# Changes to a nanobody against a DUF192 domain-containing protein

The surface covered by the nanobody on this DUF192 domain-containing protein from Paracoccaceae consisted mostly of loops, with contributions from a helical stretch and several strand residues. It presented aromatic rings, charged side chains and exposed backbone. All structures and shifts in binding described here were computed, and none was measured.

Target sequence: MLCIERPEGPLRLSVEIADTEAERESGLMGRDHLDPGSGMIFVYPGPRTVAFWMHDTPLPLDMLFIDATGRILTIHPDARPYDETPIWSGGPIQYVLEIAGGQAAALGLAPGQRVLPLD

Starting nanobody: EVQLVESGGGLVKPGGSLRLSCAASGFTFSDYYMAWFRQAPGKEREFVSAIRVEGRPYYVDSVKGRFTISRDNAKNSLYLQMNSLRAEDTAVYYCAAFQFSGRVDLDDIYWGQGTLVTVSS

Folding the sequences together gives this model.
Amino acid sequence: MLCIERPEGPLRLSVEIADTEAERESGLMGRDHLDPGSGMIFVYPGPRTVAFWMHDTPLPLDMLFIDATGRILTIHPDARPYDETPIWSGGPIQYVLEIAGGQAAALGLAPGQRVLPLD
Amino acid sequence: EVQLVESGGGLVKPGGSLRLSCAASGFTFSDYYMAWFRQAPGKEREFVSAIRVEGRPYYVDSVKGRFTISRDNAKNSLYLQMNSLRAEDTAVYYCAAFQFSGRVDLDDIYWGQGTLVTVSS
């Protein structure tokens, strides 16, 4: 469970964790369903600049790039299924949160908001 | 030691052209995606263009039709032909190298030192 602090109140998300190299490489590949309020958090051992793409990924996704302090640096909304255009973090991050495409806007998520672990 | 060395930056008037080069060493160039990023003063570094190992290019919308990325695997070199330059293209341009495995890059992204492009009257 993650909590994201928003002006309109805290948001709780149920997330799978990808914190090994193999888990991060798999991500949400091959998944055809992701509930609203669910997602995947990618965890790196330390800050780094990363690249993602939508290889073998049938779901549209929003990607939230999160720095080592847990603050959202940038949001890449609406990554298209199977789009192999590289998606870059832009700067050093330690976490990436993926949620269903469109949910970042629908839930009022924005750069500067803080992401906290709940459990 | 991995090295990426950019060249070809300079001062150019709006509407002009420049060709950037990146010489790569210290890795098997033909196995890597290559990319150009740029960073304008006071802004975050942003993606400009990438080219797959087999040569398929990708561009950010703001440069499509004006910039052309290419690679020469025999010379371990990456290029960016920039035409119809505008003031908003002013930035330090960085060469980058990476590989994907599944959803993510396999290794750390390698960066060059950058070459300055200034588009000004």

Residues were numbered sequentially along each chain, without an antibody scheme. Initially, the binder's CDR3 loop lay along target Ala51 to Trp53, while its CDR1, CDR2 and framework covered target Glu84 to Trp88.

## G102Y and R103I

In CDR3, Gly102 made a backbone hydrogen bond to target Trp53. Its neighbor Arg103 bonded to the backbone of target Glu25 and Trp53, contacted Met29 and Thr57, and formed a salt bridge with Glu98. The candidate came out behind the starting design in the prediction. It could not be placed reliably, leaving the cause uncertain.

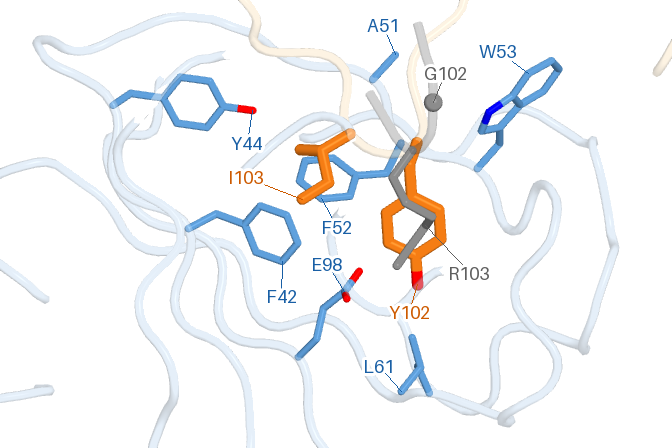
R103I and G102Y overlaid on the earlier pose near target Phe52, Trp53 and Glu98, with old side chains gray, new ones orange and target residues blue. Only one of the repeated predictions is pictured each time, with dashes for its possible hydrogen bonds; the text counts only contacts that most of the models share.

## R52L and R103Y

Binder Arg52, in CDR2, and Arg103 formed salt bridges with target Glu84 and Glu98, respectively. Replacing both was predicted to diminish binding. No dependable pose emerged to distinguish lost charge from altered shape.

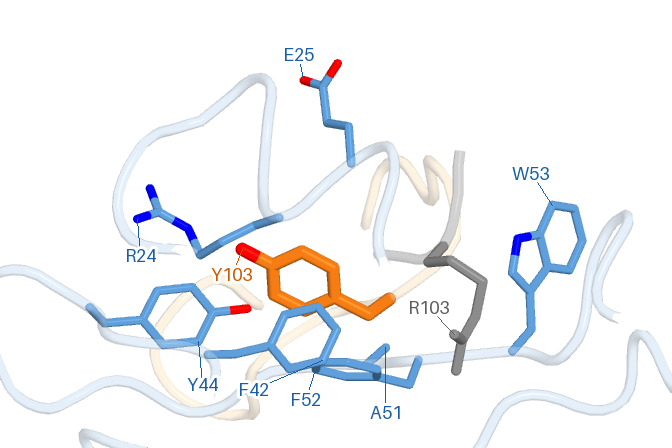
R103Y overlaid on the earlier pose near target Glu25, Phe52 and Trp53.

## R52N, Y58E and L106N

Binder Arg52 paired with target Glu84, Tyr58 rested against target Glu84 to Pro86, and Leu106 grazed target Glu21 and Glu25. Predicted affinity rose, and this became the best design so far. Binder Asn52 and Asn106 made no lasting contact, Glu58 only brushed target Thr85, and Asp105 and Asp107 lost their bonds to target Arg48. These contacts did not explain the gain.

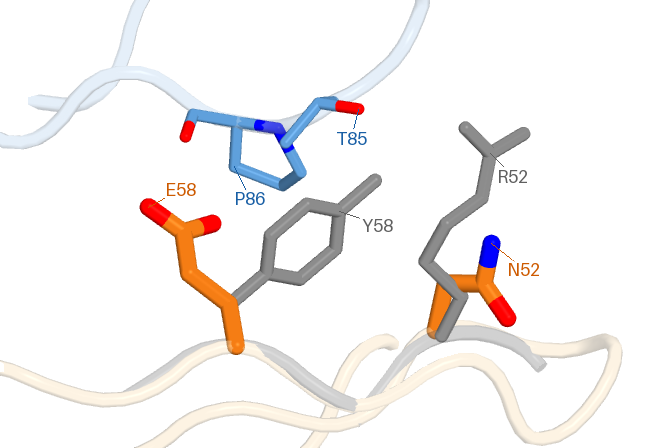
Y58E and R52N near target Thr85 and Pro86, with the old binder overlaid on the new pose.

## G102L and R103F

Hydrophobic residues replaced binder Gly102 and Arg103, which both bonded to target Trp53. The pair was computed to be strongly unfavorable. No trustworthy pose was found, but the added bulk may have obstructed the loop's close approach.

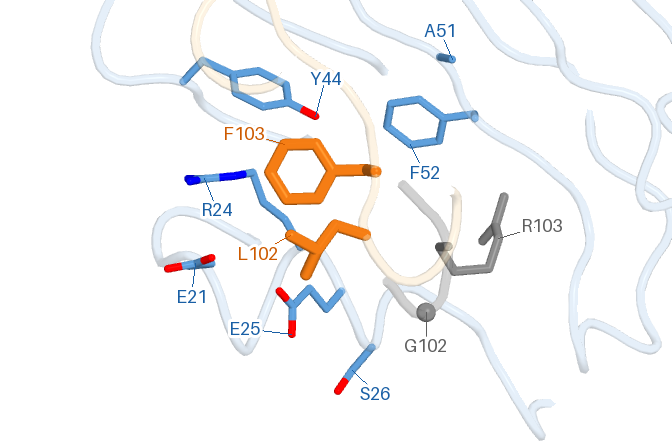
R103F and G102L overlaid on the earlier pose near target Glu25, Tyr44 and Phe52.

## R103S and D105S

Serines replaced binder Arg103, the partner of target Glu98, and Asp105, whose backbone paired with target Ala51. The combination was predicted to be neutral and was not kept. Both serines preserved the backbone pairing, and Ser103 also hydrogen-bonded to the backbone of target Arg24 and Glu25. These bonds, or D105S, may have offset the lost salt bridge.

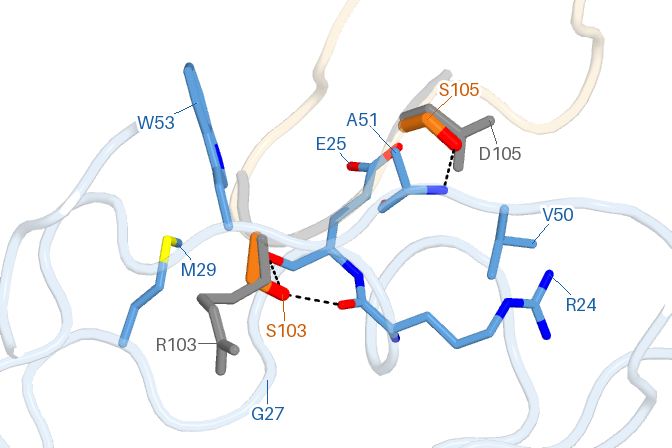
R103S and D105S near target Arg24, Glu25, Ala51 and Trp53.

## G102Y

Binder Gly102, bonded through its backbone to target Trp53, was changed alone. Predicted affinity fell. Although the pose was uncertain, the result suggested a need for glycine's small size or backbone flexibility.

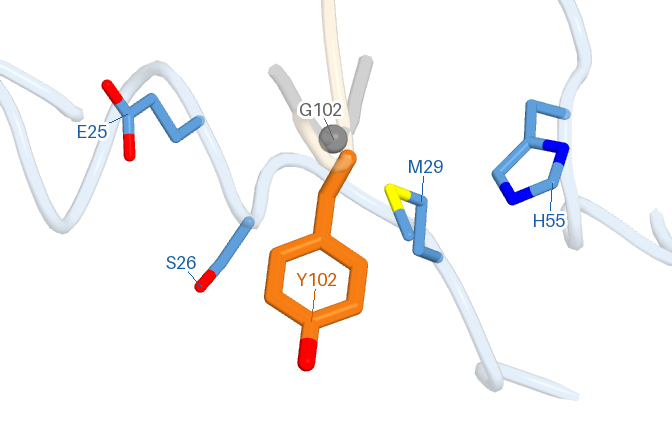
G102Y near target Glu25, Ser26, Met29 and His55.

## S101R, V104S and D105S

In CDR3, Ser101 hydrogen-bonded to target Glu25, Val104 touched target Arg24, Glu25 and Phe52, and Asp105 paired with target Ala51. The changes were predicted to boost binding and were carried forward. Arg101 lay against target Glu25, Ser104 hydrogen-bonded to target Tyr44 while still touching Phe52, and Ser105 added a bond to the Ala51 backbone. Complementary charge and small hydroxyl groups plausibly suited this polar patch, though no single change could be credited.

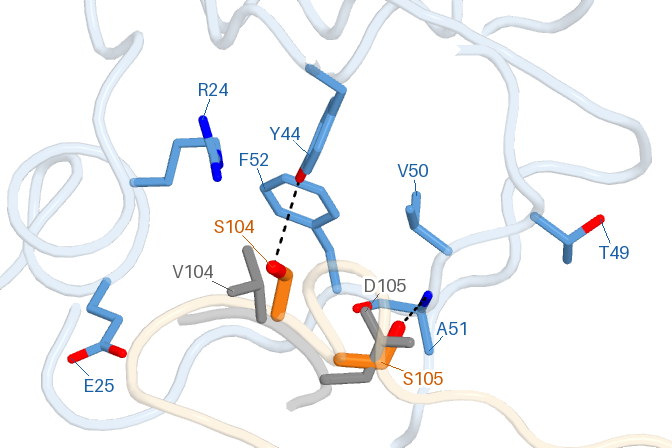
V104S and D105S near target Tyr44, Ala51 and Phe52.

## S105I

Binder Ser105 held target Ala51 through both backbone and side chain. With isoleucine, predicted affinity was essentially unchanged, and serine stayed. The backbone bond survived, suggesting that it mattered more than the hydroxyl.

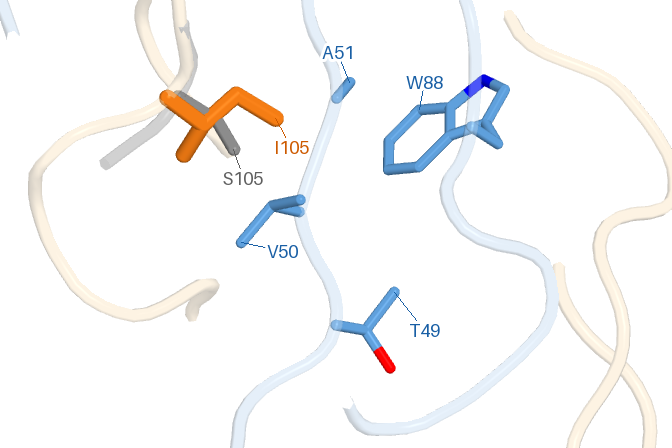
S105I near target Thr49, Val50, Ala51 and Trp88.

## R56E

Arg56, in CDR2, had no persistent target contact. Reversing its charge came out level in the prediction and was not adopted. Glu56 also lacked a partner, consistent with a peripheral position in this pose.

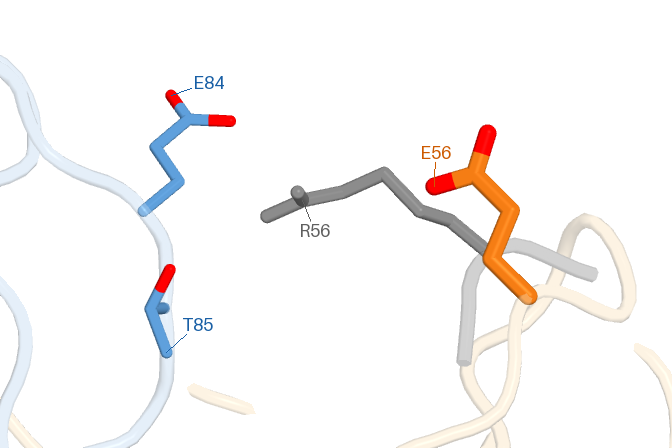
R56E near target Glu84 and Thr85.

## Y33F, E54D and R103T

Binder Tyr33 touched target Pro86, Glu54 had no stable partner, and Arg103 reached target Met29, Phe52, Thr57 and Glu98. The candidate was computed to be unfavorable. Phe33 touched target Trp53 and Pro86, and Asp54 remained free. Thr103 retained only a backbone bond to target Trp53, while binder Ser105 lost its bonds to target Ala51, pointing to loosened CDR3 pairing as a possible cause.

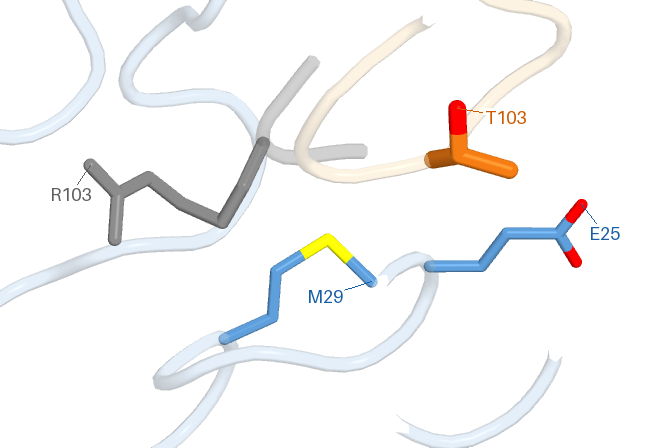
R103T near target Glu25 and Met29, with the old binder overlaid on the new pose.

## Y33K

Tyr33, in CDR1, rested on target Pro86. Lysine was predicted to be beneficial and joined the best design so far. It lay against target Trp53 and Pro86 and hydrogen-bonded to the Glu84 backbone, so its long aliphatic stem probably preserved packing while its amine added a polar anchor. In the framework, Phe47 shifted from target Trp88 to Thr85 and Pro86, and binder Arg45 met Trp88.

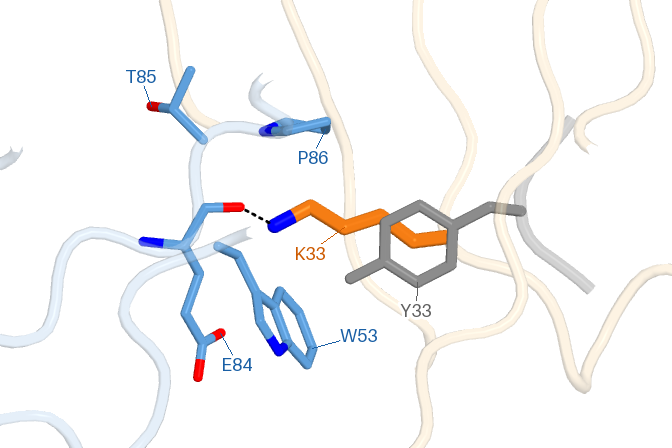
Y33K near target Trp53, Glu84, Thr85 and Pro86.

## E58F, R103Y and S104T

Binder Glu58 sat near target Asp83 and Glu84 and bonded to the Thr85 backbone, Arg103 bridged to target Glu98, and Ser104 touched target Phe52. The candidate came out far behind in the prediction. Its placement was unreliable, although the result echoed earlier candidates with a ring at position 103.

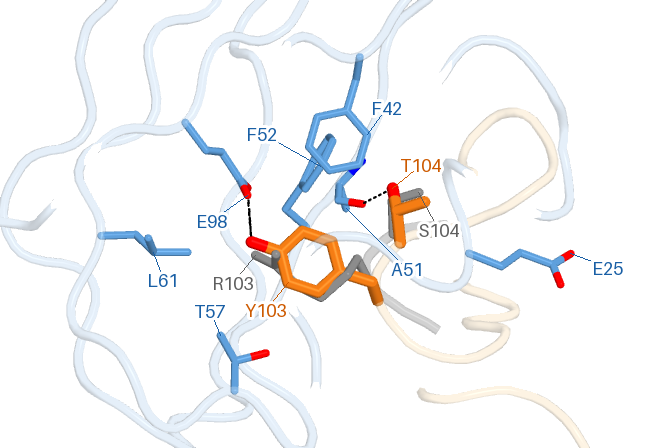
R103Y and S104T near target Phe52, Thr57 and Glu98.

## R103W

Binder Arg103, which extended past target Met29 and Phe52 to Thr57 and Glu98, was changed alone. Predicted affinity fell sharply. No credible pose resulted, but a broad, rigid indole probably could not follow arginine's slender path, and it offered Glu98 no opposite charge.

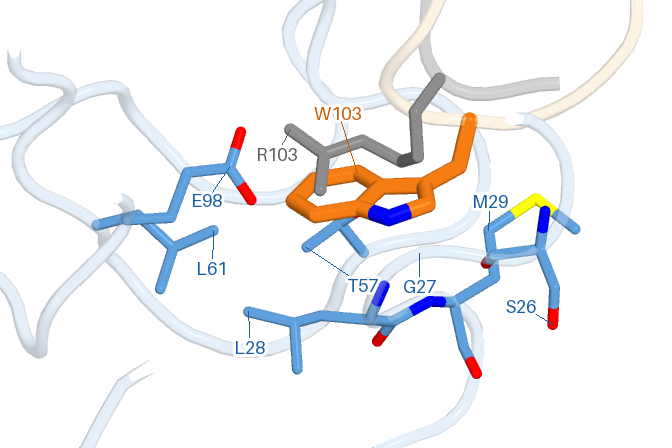
R103W near target Met29, Thr57, Leu61 and Glu98.

## D31N and P57T

Neither Asp31 in CDR1 nor Pro57 in CDR2 touched the target consistently. The candidate came out ahead in the prediction, and both changes were kept. The new residues were equally detached, and binder Glu58 lost its bond to target Thr85, so the contacts left the improvement unexplained.

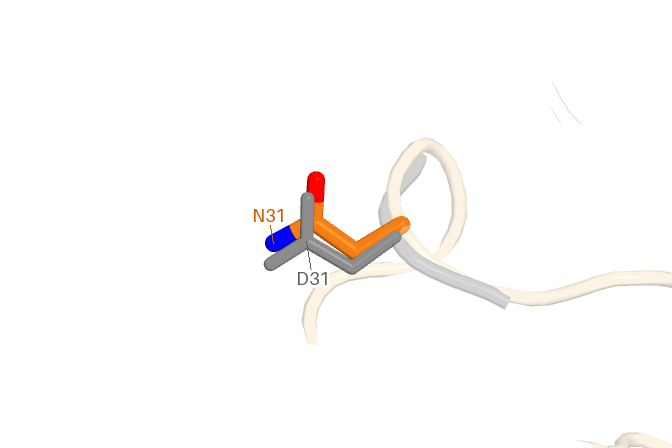
D31N, with no target residue close enough to be drawn.

## R56H, R103T and I109A

Binder Arg56 by now formed a salt bridge with target Glu84, as Arg103 did with target Glu98, while Ile109 covered target Val50 and Ala51. The changes were predicted to be highly deleterious. His56 only skimmed Glu84, Thr103 kept just its backbone bonds, and Ala109 lost steady contact. The missing salt bridges and hydrophobic packing may all have contributed.

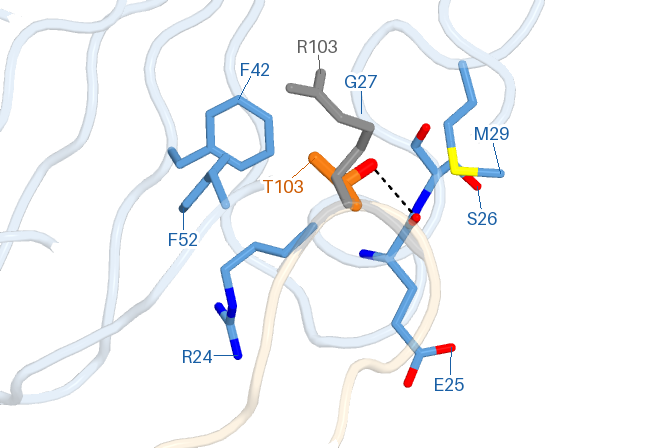
R103T near target Glu25, Met29 and Phe52.

## F100M and S104Y

Binder Phe100 nestled among target Ala51, Phe52, Trp53 and Pro86, and Ser104 also touched Phe52. The pair was predicted to diminish binding greatly. Tyr104 gained contacts with target Arg24, Glu25 and Tyr44, but binder Met100 and Lys33 both lost target Pro86, and Lys33 lost its Glu84 bond. Removing one ring or adding the other may have unseated the binder from that loop.

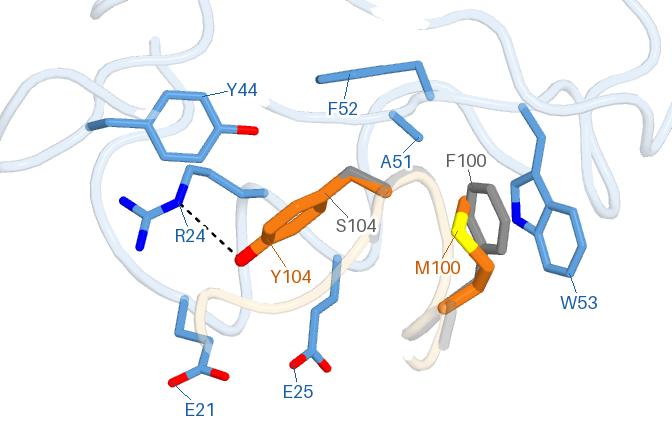
S104Y and F100M near target Arg24, Tyr44, Phe52 and Trp53.

## R101S, S104I and S105D

Binder Arg101 formed a salt bridge with target Glu25, Ser104 met target Phe52, and Ser105 paired with target Ala51. The candidate was computed to be markedly unfavorable, and its pose was unresolved. Since it nearly restored the starting CDR3, with isoleucine in place of valine, it supported the joint value of the earlier changes there.

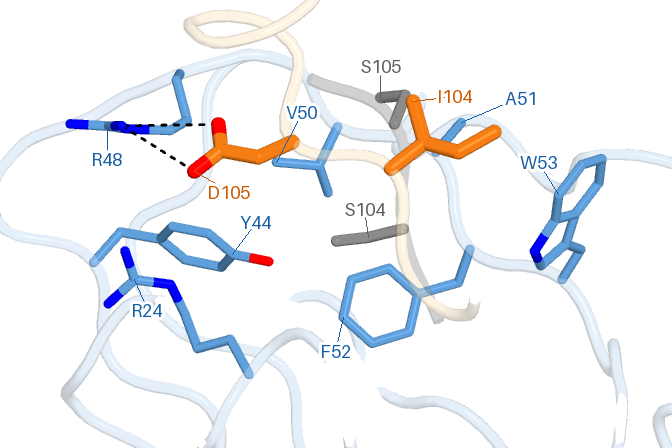
S105D and S104I near target Tyr44, Arg48, Ala51 and Phe52.

## The accumulated changes

The best design overall carried D31N, Y33K, R52N, P57T, Y58E, S101R, V104S, D105S and L106N. It came out far ahead of the start in the prediction, with a confidently modelled interface.

Final nanobody: EVQLVESGGGLVKPGGSLRLSCAASGFTFSNYKMAWFRQAPGKEREFVSAINVEGRTEYVDSVKGRFTISRDNAKNSLYLQMNSLRAEDTAVYYCAAFQFRGRSSNDDIYWGQGTLVTVSS

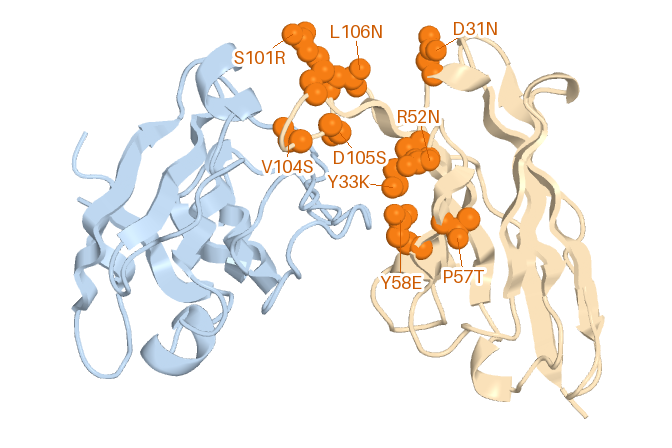
The final complex, with the target pale blue, the binder pale orange and side chains differing from the start as orange spheres.

The predictions favored a CDR3 whose backbone paired with target Glu25, Ala51 and Trp53. Within that loop, they favored aromatic Phe100, positive Arg101 beside target Glu25, glycine at 102, Arg103 reaching target Glu98, and a small polar residue at 104, although the preferences at 100, 101 and 104 rested on combined changes. Position 105 accepted serine or isoleucine, and 103 tolerated serine alongside D105S.

Elsewhere, they favored long, amine-tipped Lys33 between target Trp53, Glu84 and Pro86, with hydrophobic Ile109 retained over target Val50 and Ala51 and framework aromatics over Pro86 and Trp88. They argued against bulk at binder position 102 and rings at 103 and, less conclusively, against branched residues at 103 or enlarging Ser104.